The target is dynein light chain from Papaver nudicaule.

Target sequence: MNISATGTTATKATKIRRMPSLEEAMKLATLADDLNVTVRSASMHVAMQQKAFLIARNLLAVDKSNKIVKPTPTQIALAIKKEFDASYGPAWHCIVGKSFGSFVTHSPGGFLYFSIDNLSLLLFKTEVQPVIQ

Starting nanobody, numbered sequentially along the chain: DVQLVESGGGSVQAGGSLRLSCAASGRKSYFNAMAWFRQAPGKEREFVVAISLEFEETSYADSVKGRFTISVDNAKDTVYLQMNSLKPEDTAVYYCAARKRYNGYRVLRLYWGLGTQVTVSS

Predicted starting complex, target first:
């Protein structure tokens, strides 16, 4: 079975994204475990996944004793989308909820579906094409 | 459920050697990679070495290259870590970790052992 063929689907680009080294993959899995993150599916560089996990964990670390209102799923989604647009260029989309069905088309290297605690997060990139008339 | 059991830890003087073992109660075909991590008191857990069970490729942290060697015993589903030229900085609890073989639609987490203490005195 050719499980490595996923890297060849981006053949039109002169740059094929490098698969993570074994070290990078194990470090990412360790970070995910430490942050109570479960990755369901990913097509995304390790550093980008790490950023998503850390943003989500930081947003959820609000202490009720400090009387800070916890962010809504929409606020979490907006924060992650904005950071990803700023860091990696548009157009990122993020869906956050306890339970949802989804099916999306995404740019190569621009897909991450994970849960943290009791929340599921779907983060993906599409190509922005301006309408010119 | 799959269990990972480390053994072989202990105390040794600087310059000495130890050989750690990690036995997987599952099967070799159940995992596609195994790794060693270590954690010293007050420090973050750090990567030491990993091996792909599918391709037999290895990856070492820079701090242990040339001193540590990972190997696999096909007959016993056991992964070994030979640690030579040990330094006091290698003192830590060493953890074995394994990644389950992917089948494309399952949520996968690392399996961890309970750890084994390695103490290197000067």
């Amino acid at each position: 079975m050719n499980i490595s063929a996923t890297g060849t689907t981006a053949t039109k680009a002169t740059k094929i994204r490098r698969m993570p080294s074994l070290e990078e993959a194990m470090k990412l899995a360790t970070l995910a475990d430490d942050l109570n993150v479960t990755v369901r599916s990913a097509s995304m560089h390790v550093a980008m996944q790490q950023k998503a996990f850390l943003i989500a964990r930081n947003l959820l670390a609000v202490d009720k004793s400090n009387k800070i209102v916890k962010p809504t799923p929409t606020q979490i989604a907006l924060a992650i989308k904005k950071e990803f647009d700023a860091s990696y260029g548009p157009a990122w989309h993020c869906i956050v909820g306890k339970s949802f069905g989804s099916f999306v088309t995404h740019s190569p290297g621009g897909f991450l579906y994970f849960s943290i605690d009791n929340l599921s997060l779907l983060l993906f990139k599409t190509e922005v094409q301006p309408v010119i008339q | 459920d799959v269990q990972l059991v480390e053994s072989g830890g202990g105390s040794v003087q600087a310059g000495g050697s130890l050989r750690l073992s990690c036995a997987a109660s599952g099967r070799k075909s159940y995992f596609n990679a195994m790794a060693w991590f270590r954690q010293a008191p007050g420090k973050e857990r750090e990567f030491v070495v990993a091996i792909s069970l599918e391709f037999e490729e290895t990856s070492y942290a820079d701090s242990v290259k040339g001193r540590f060697t990972i190997s696999v015993d096909n007959a016993k589903d056991t992964v070994y870590l030979q640690m030579n030229s040990l330094k006091p900085e290698d003192t830590a609890v060493y953890y074995c970790a394994a990644r389950k073989r992917y089948n494309g639609y399952r949520v996968l987490r690392l399996y961890w052992g309970l750890g084994t203490q390695v103490t290197v005195s000067s």

All structures and binding effects described here were computed, and would have to be confirmed by experiment.

## Mutant 1: R99L

Following R99L, the modelled complex was more stable. The binder's Arg99, in CDR3, had only grazed Ala25 and Met26 on the target's helical face, whereas leucine packed against Met26. A nonpolar side chain probably suited this greasy patch better than a charged one, even though the binder's Phe37 lost its contact with Thr30, and its Leu110 with Met26. This mutant became the parent.

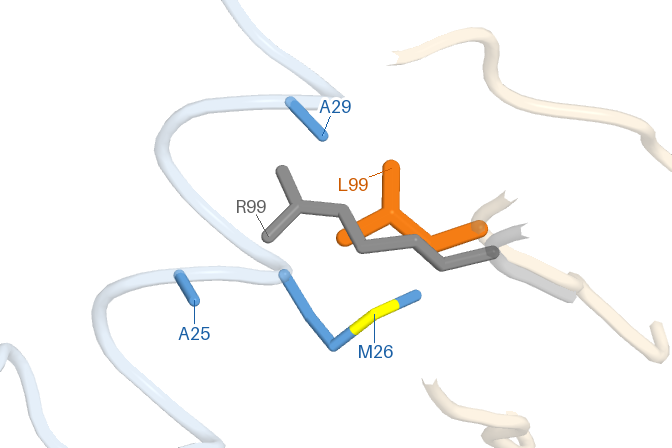
R99L beside target Ala25, Met26 and Ala29, with the old side chain gray, the new one orange and target residues blue. Only one of the repeated predictions is pictured each time, with dashes for its possible hydrogen bonds; the description keeps to bonds found in a majority of the models.

## Mutant 2: V107I

There was reason to expect that V107I would make binding neither stronger nor weaker. Both side chains at this CDR3 position packed against Arg40 on a target strand. The isoleucine also made a backbone-to-backbone hydrogen bond with Arg40, and the binder's Leu110 picked up target Thr30, but these additions brought no clear benefit. The parent was kept.

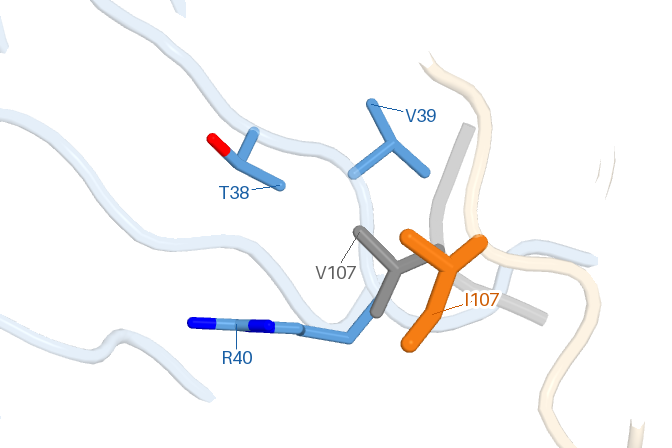
V107I with target Thr38, Val39 and Arg40.

## Mutant 3: S52I, A97G, Y105R

The variant carrying S52I, A97G and Y105R was predicted to bind far less tightly than the parent, and was dropped. Ser52 in CDR2 had brushed target Leu22, Ala97 in CDR3 had brushed Met26, and Tyr105, also in CDR3, had no consistent partner. The mutant could not be placed reliably on the target, so there were no new contacts to interpret. Crowding by isoleucine, a loop loosened by glycine and the added charge were all possible causes.

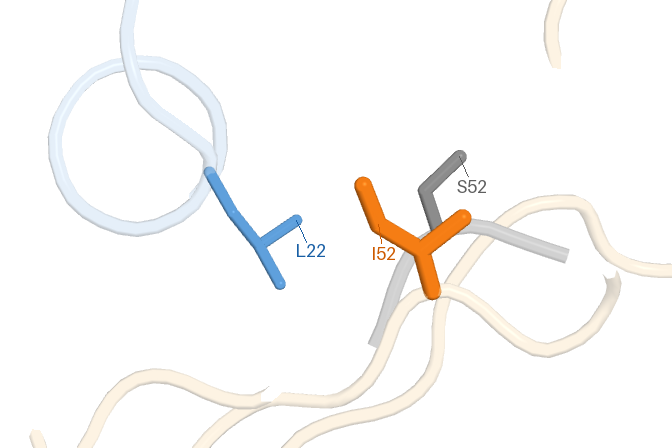
S52I next to target Leu22.

## Mutant 4: A33I, L108K

The predicted effect of A33I with L108K on affinity was beneficial. In CDR1, Ala33 had hardly reached target Leu22 and Met26, while isoleucine packed on both. In CDR3, Lys108 made no lasting contact, giving up the backbone hydrogen bond between Leu108 and target Val39. The binder's Leu99 also gained target Ala29, and its Arg106 came near the like-charged Arg40. Fuller packing on the helix was a plausible explanation, but neither mutation was tested alone. Both were carried forward.

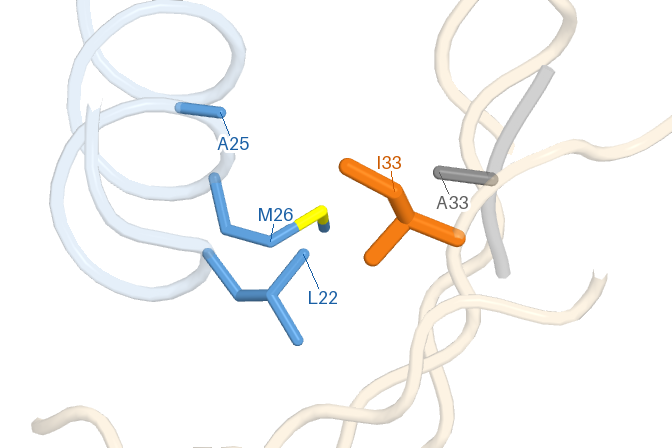
A33I with target Leu22, Ala25 and Met26.

## Mutant 5: R106P

Given R106P, the binder was expected to bind no differently. Arg106 in CDR3 had packed against target Arg40, putting positive charges close together. Proline kept the packing and removed the charge, so the lack of improvement suggested that the repulsion had cost little. The parent stayed.

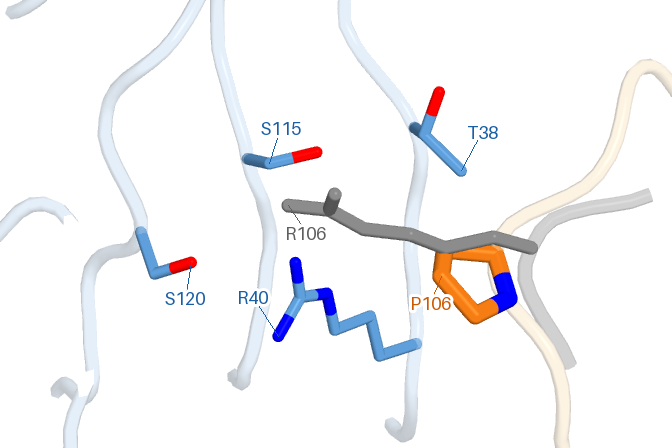
R106P with target Thr38, Arg40, Ser115 and Ser120.

## Mutant 6: E57S

E57S was expected to leave affinity intact. Glutamate and serine at this CDR2 position both just skimmed target Leu22, so the acidic group seemed to contribute little. The binder's Leu110 lost its packing on target Ala29 without evident penalty. The mutation was not retained.

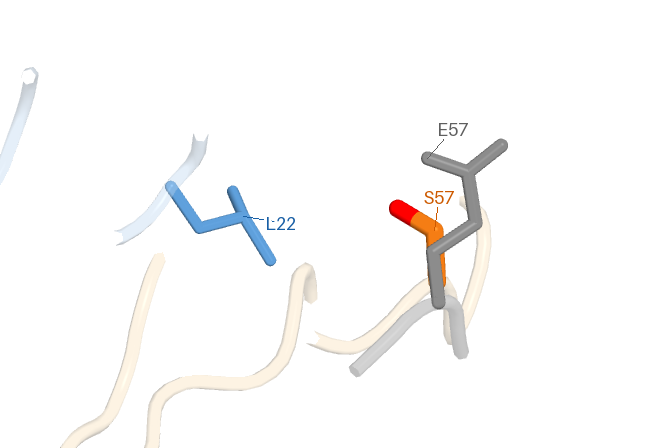
E57S near target Leu22.

## Mutant 7: N32A

Following N32A, the computed complex was about as stable as before. Neither asparagine nor alanine at this CDR1 position held a contact with the target, which fitted the indifference to losing the amide. The parent was unchanged.

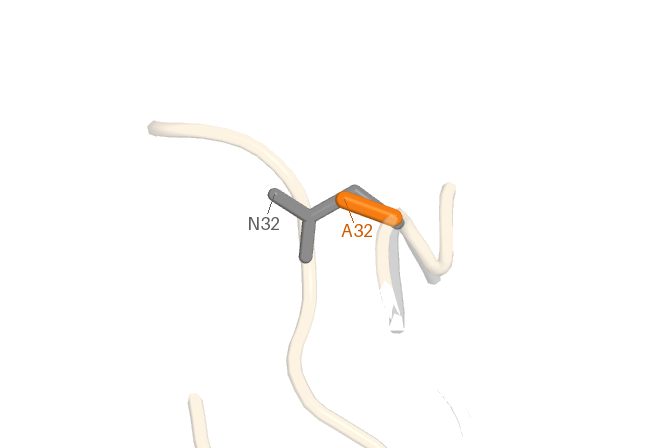
N32A, with no target residue close enough to draw.

## Mutant 8: E56G, K100V, R106P

The prediction for E56G, K100V and R106P together was that binding would be neither stronger nor weaker. Position 56 in CDR2 and position 100 in CDR3 had no regular partner before or after. Pro106 this time lost the packing on target Arg40 along with the charge repulsion. Elsewhere the binder's Glu57 settled against target Leu22, and its Leu110 left Ala29. These peripheral changes apparently added up to little, and none was kept.

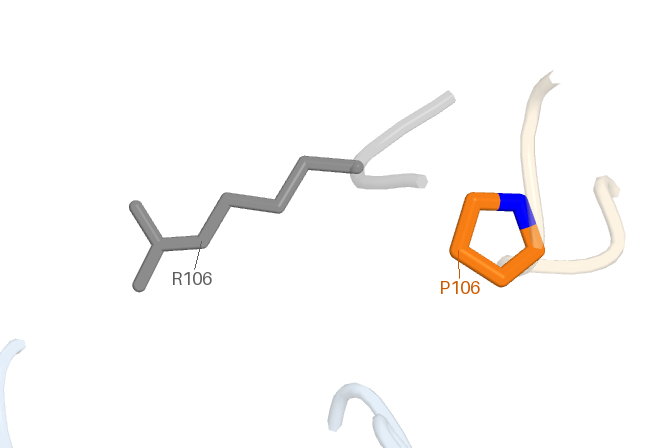
R106P, with the old binder laid onto the new pose and no target residue near enough to show.

## Mutant 9: L99F, Y102L

The variant with L99F and Y102L was predicted to bind much less tightly than the parent. Both mutations lay in CDR3. Leu99 had packed on target Met26 and Ala29, whereas phenylalanine lay against Ala25 and Met26. Tyr102 had packed on target Val39 and hydrogen-bonded to the backbone of Arg40 and Ser41; leucine, with no hydroxyl, kept none of this.

The pose shifted, with the binder's Arg101 gaining a hydrogen bond to the backbone of target Pro20, its Ser52 leaving Leu22 and its Arg106 moving away from Arg40. The bulky ring, the lost hold on the strand, or both could have been responsible. The mutant was discarded.

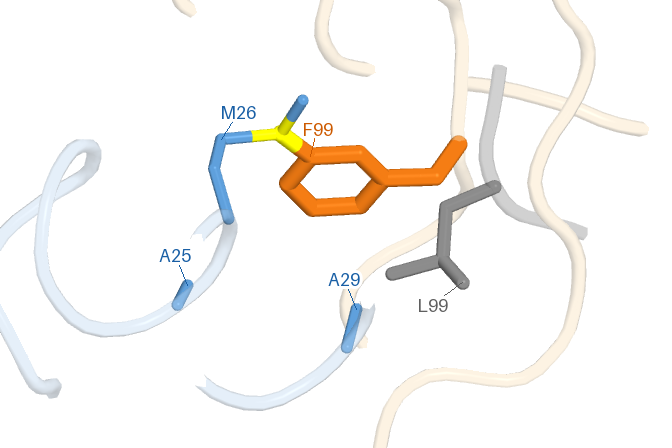
L99F with target Ala25, Met26 and Ala29.

## Mutant 10: E57D

No effect on affinity was expected from E57D. The shorter acid made the same glancing contact with target Leu22 as glutamate had. As with serine, this CDR2 position seemed too marginal to matter, and the parent stood.

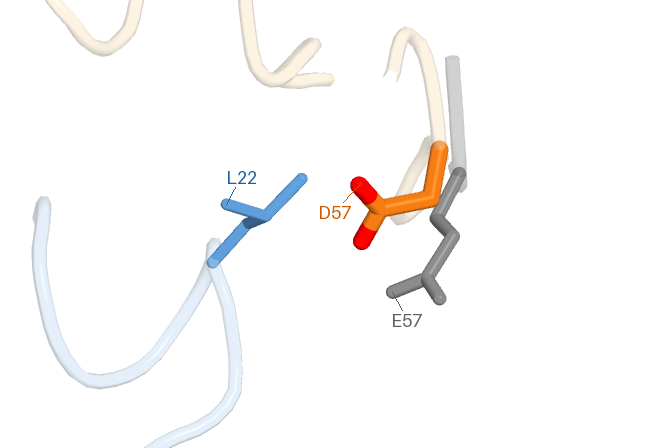
E57D beside target Leu22.

## Mutant 11: K100V, Y105S, V107I

Given K100V, Y105S and V107I, all in CDR3, the binder was predicted to bind better. Positions 100 and 105 had no persistent target contact in either form. Val107 had none in this parent either, but isoleucine packed on Thr38 in the target strand, and the binder's Arg106 no longer sat close to the charge of Arg40.

The longer side chain at 107 may have helped, although V107I alone had been neutral on an earlier parent, as had removing the charge at 106. No single mutation could take the credit, and all three passed into the new parent.

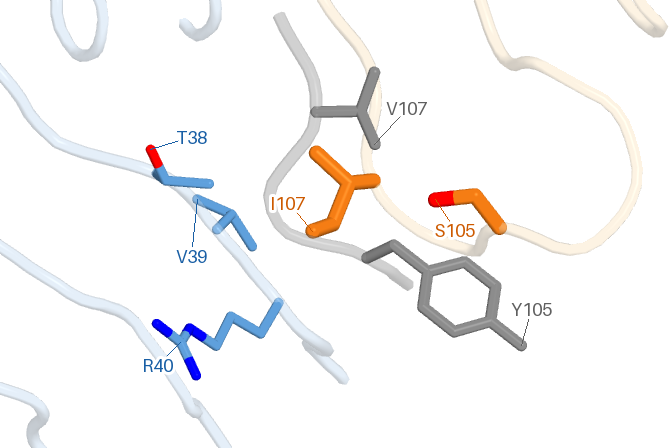
V107I and Y105S with target Thr38, Val39 and Arg40, the old binder laid onto the new pose.

## Mutant 12: S59Y, L99G, L110W

S59Y, L99G and L110W together were expected to lower affinity sharply. Ser59 in CDR2 had packed on target Leu22; in CDR3, Leu99 had covered Met26 and Ala29, and Leu110 had covered Ala29, Thr30 and Asp33. No dependable pose emerged for the mutant. Glycine presumably left a hole over the helix, and the aromatic rings may have been too large, but the effects could not be separated. The parent remained.

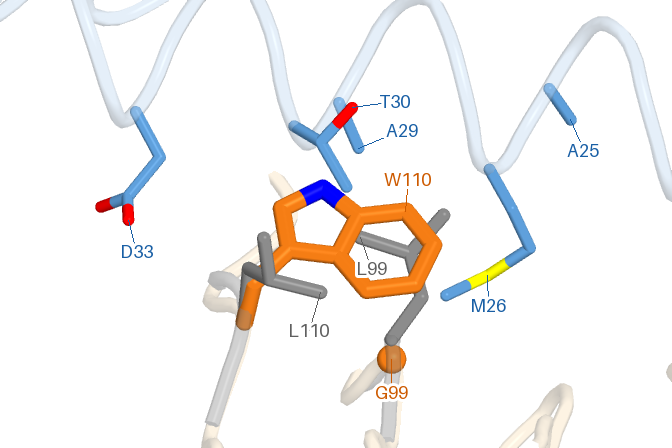
L110W and L99G with target Ala25, Met26, Ala29, Thr30 and Asp33, the variant laid onto the parent's pose.

## Mutant 13: I33N, I51L, E57Q

Following I33N, I51L and E57Q, the modelled complex was about equally stable. Asn33 in CDR1 packed on target Leu22 and Met26, just as isoleucine had, while CDR2 positions 51 and 57 still only grazed Leu22. This suggested that reaching the helix mattered more at position 33 than being strictly hydrophobic. The mutations were not adopted.

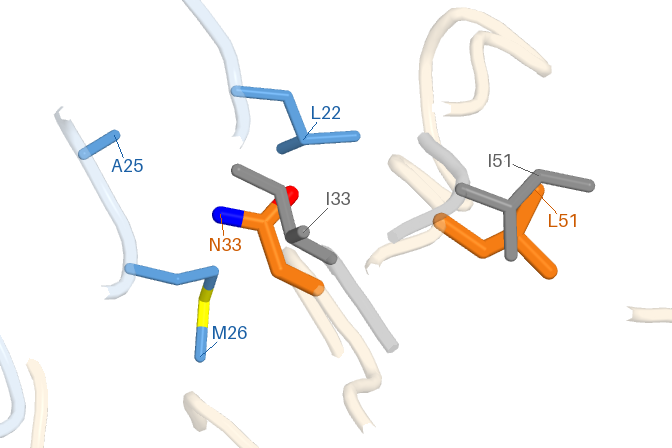
I33N and I51L with target Leu22, Ala25 and Met26.

## Mutant 14: A35I

There was reason to expect that A35I would make binding far weaker. Ala35, at the end of CDR1, had packed directly on target Met26, and with isoleucine there the binder found no convincing pose. Most likely the methyl group already filled the available space, leaving no room for a branched side chain. Alanine was retained.

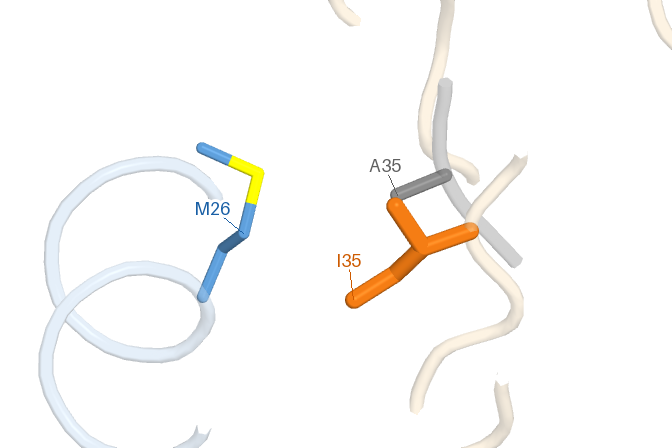
A35I against target Met26.

## Mutant 15: S59N

Taken alone, S59N was predicted to give binding about as tight as the parent's. Asparagine preserved this CDR2 residue's packing on target Leu22 and added a hydrogen bond to the backbone of Glu23. That bond may simply have replaced one to water, with little net gain. The parent was kept.

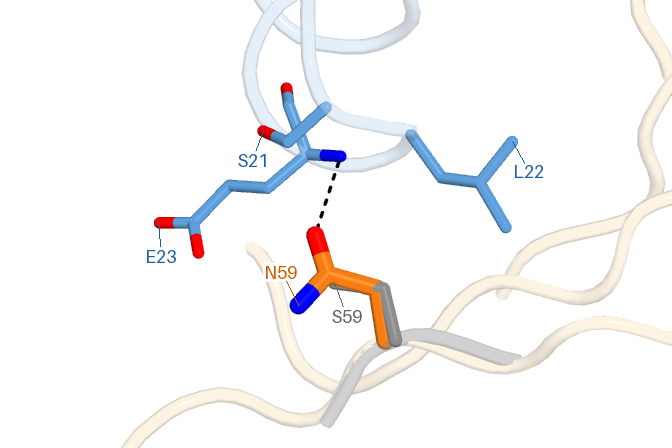
S59N with target Ser21, Leu22 and Glu23.

## Mutant 16: R106P, I107V

The predicted effect of R106P with I107V was detrimental. Position 106 in CDR3 barely reached target Arg40 as either residue, but shortening Ile107 to valine lost the packing on Thr38, and the pose shifted. Since R106P had been neutral earlier, the valine was the likelier cause, though proline might have behaved differently in this altered loop. Neither mutation was kept.

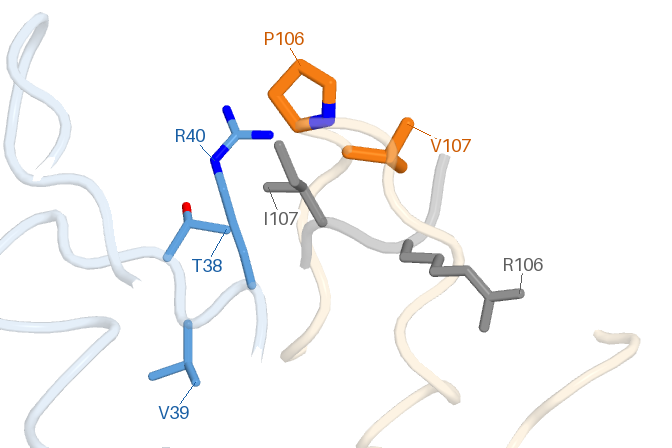
I107V and R106P with target Thr38, Val39 and Arg40.

## The final design

The best design was mutant 11, which carried A33I, R99L, K100V, Y105S, V107I and L108K. It was predicted to bind far better than the starting nanobody, with moderate confidence in the modelled interface.

Final sequence: DVQLVESGGGSVQAGGSLRLSCAASGRKSYFNIMAWFRQAPGKEREFVVAISLEFEETSYADSVKGRFTISVDNAKDTVYLQMNSLKPEDTAVYYCAALVRYNGSRIKRLYWGLGTQVTVSS

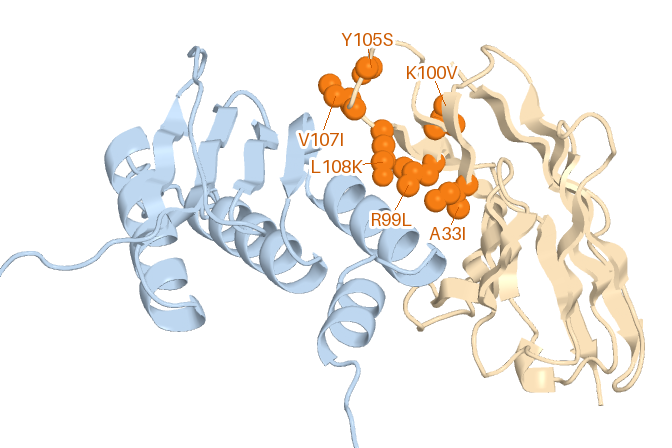
The whole final complex, with the target pale blue, the binder pale orange and side chains that differ from the start as orange spheres.

## What the target wants

The predictions favored close, mostly nonpolar packing over the target's helical face, centered on Met26. The binder's Ile33, Ala35, Phe37, Phe47 and Leu99 surrounded that methionine, while Ile33, Ala50, Ser52 and Ser59 covered Leu22. Binder Leu110, together with framework Phe37 and Trp112, covered target Thr30, and framework Arg45 formed a salt bridge with target Asp34.

The clearest preferences were for leucine over arginine at binder position 99 and for a small residue at 35. Position 33 accepted a medium-sized side chain, either isoleucine or asparagine. Against the target strand, the models leaned toward isoleucine at 107 in the final loop, and toward keeping Tyr102, although both inferences rested on combined mutations.

The predictions argued against extra bulk at 35 and, less directly, against glycine or phenylalanine at 99 and large replacements at 52, 59 or 110, all of which appeared only in combinations that fared badly. Single changes at 32, 57 and 106 offered no computed gain, and neither did an added hydrogen bond at 59.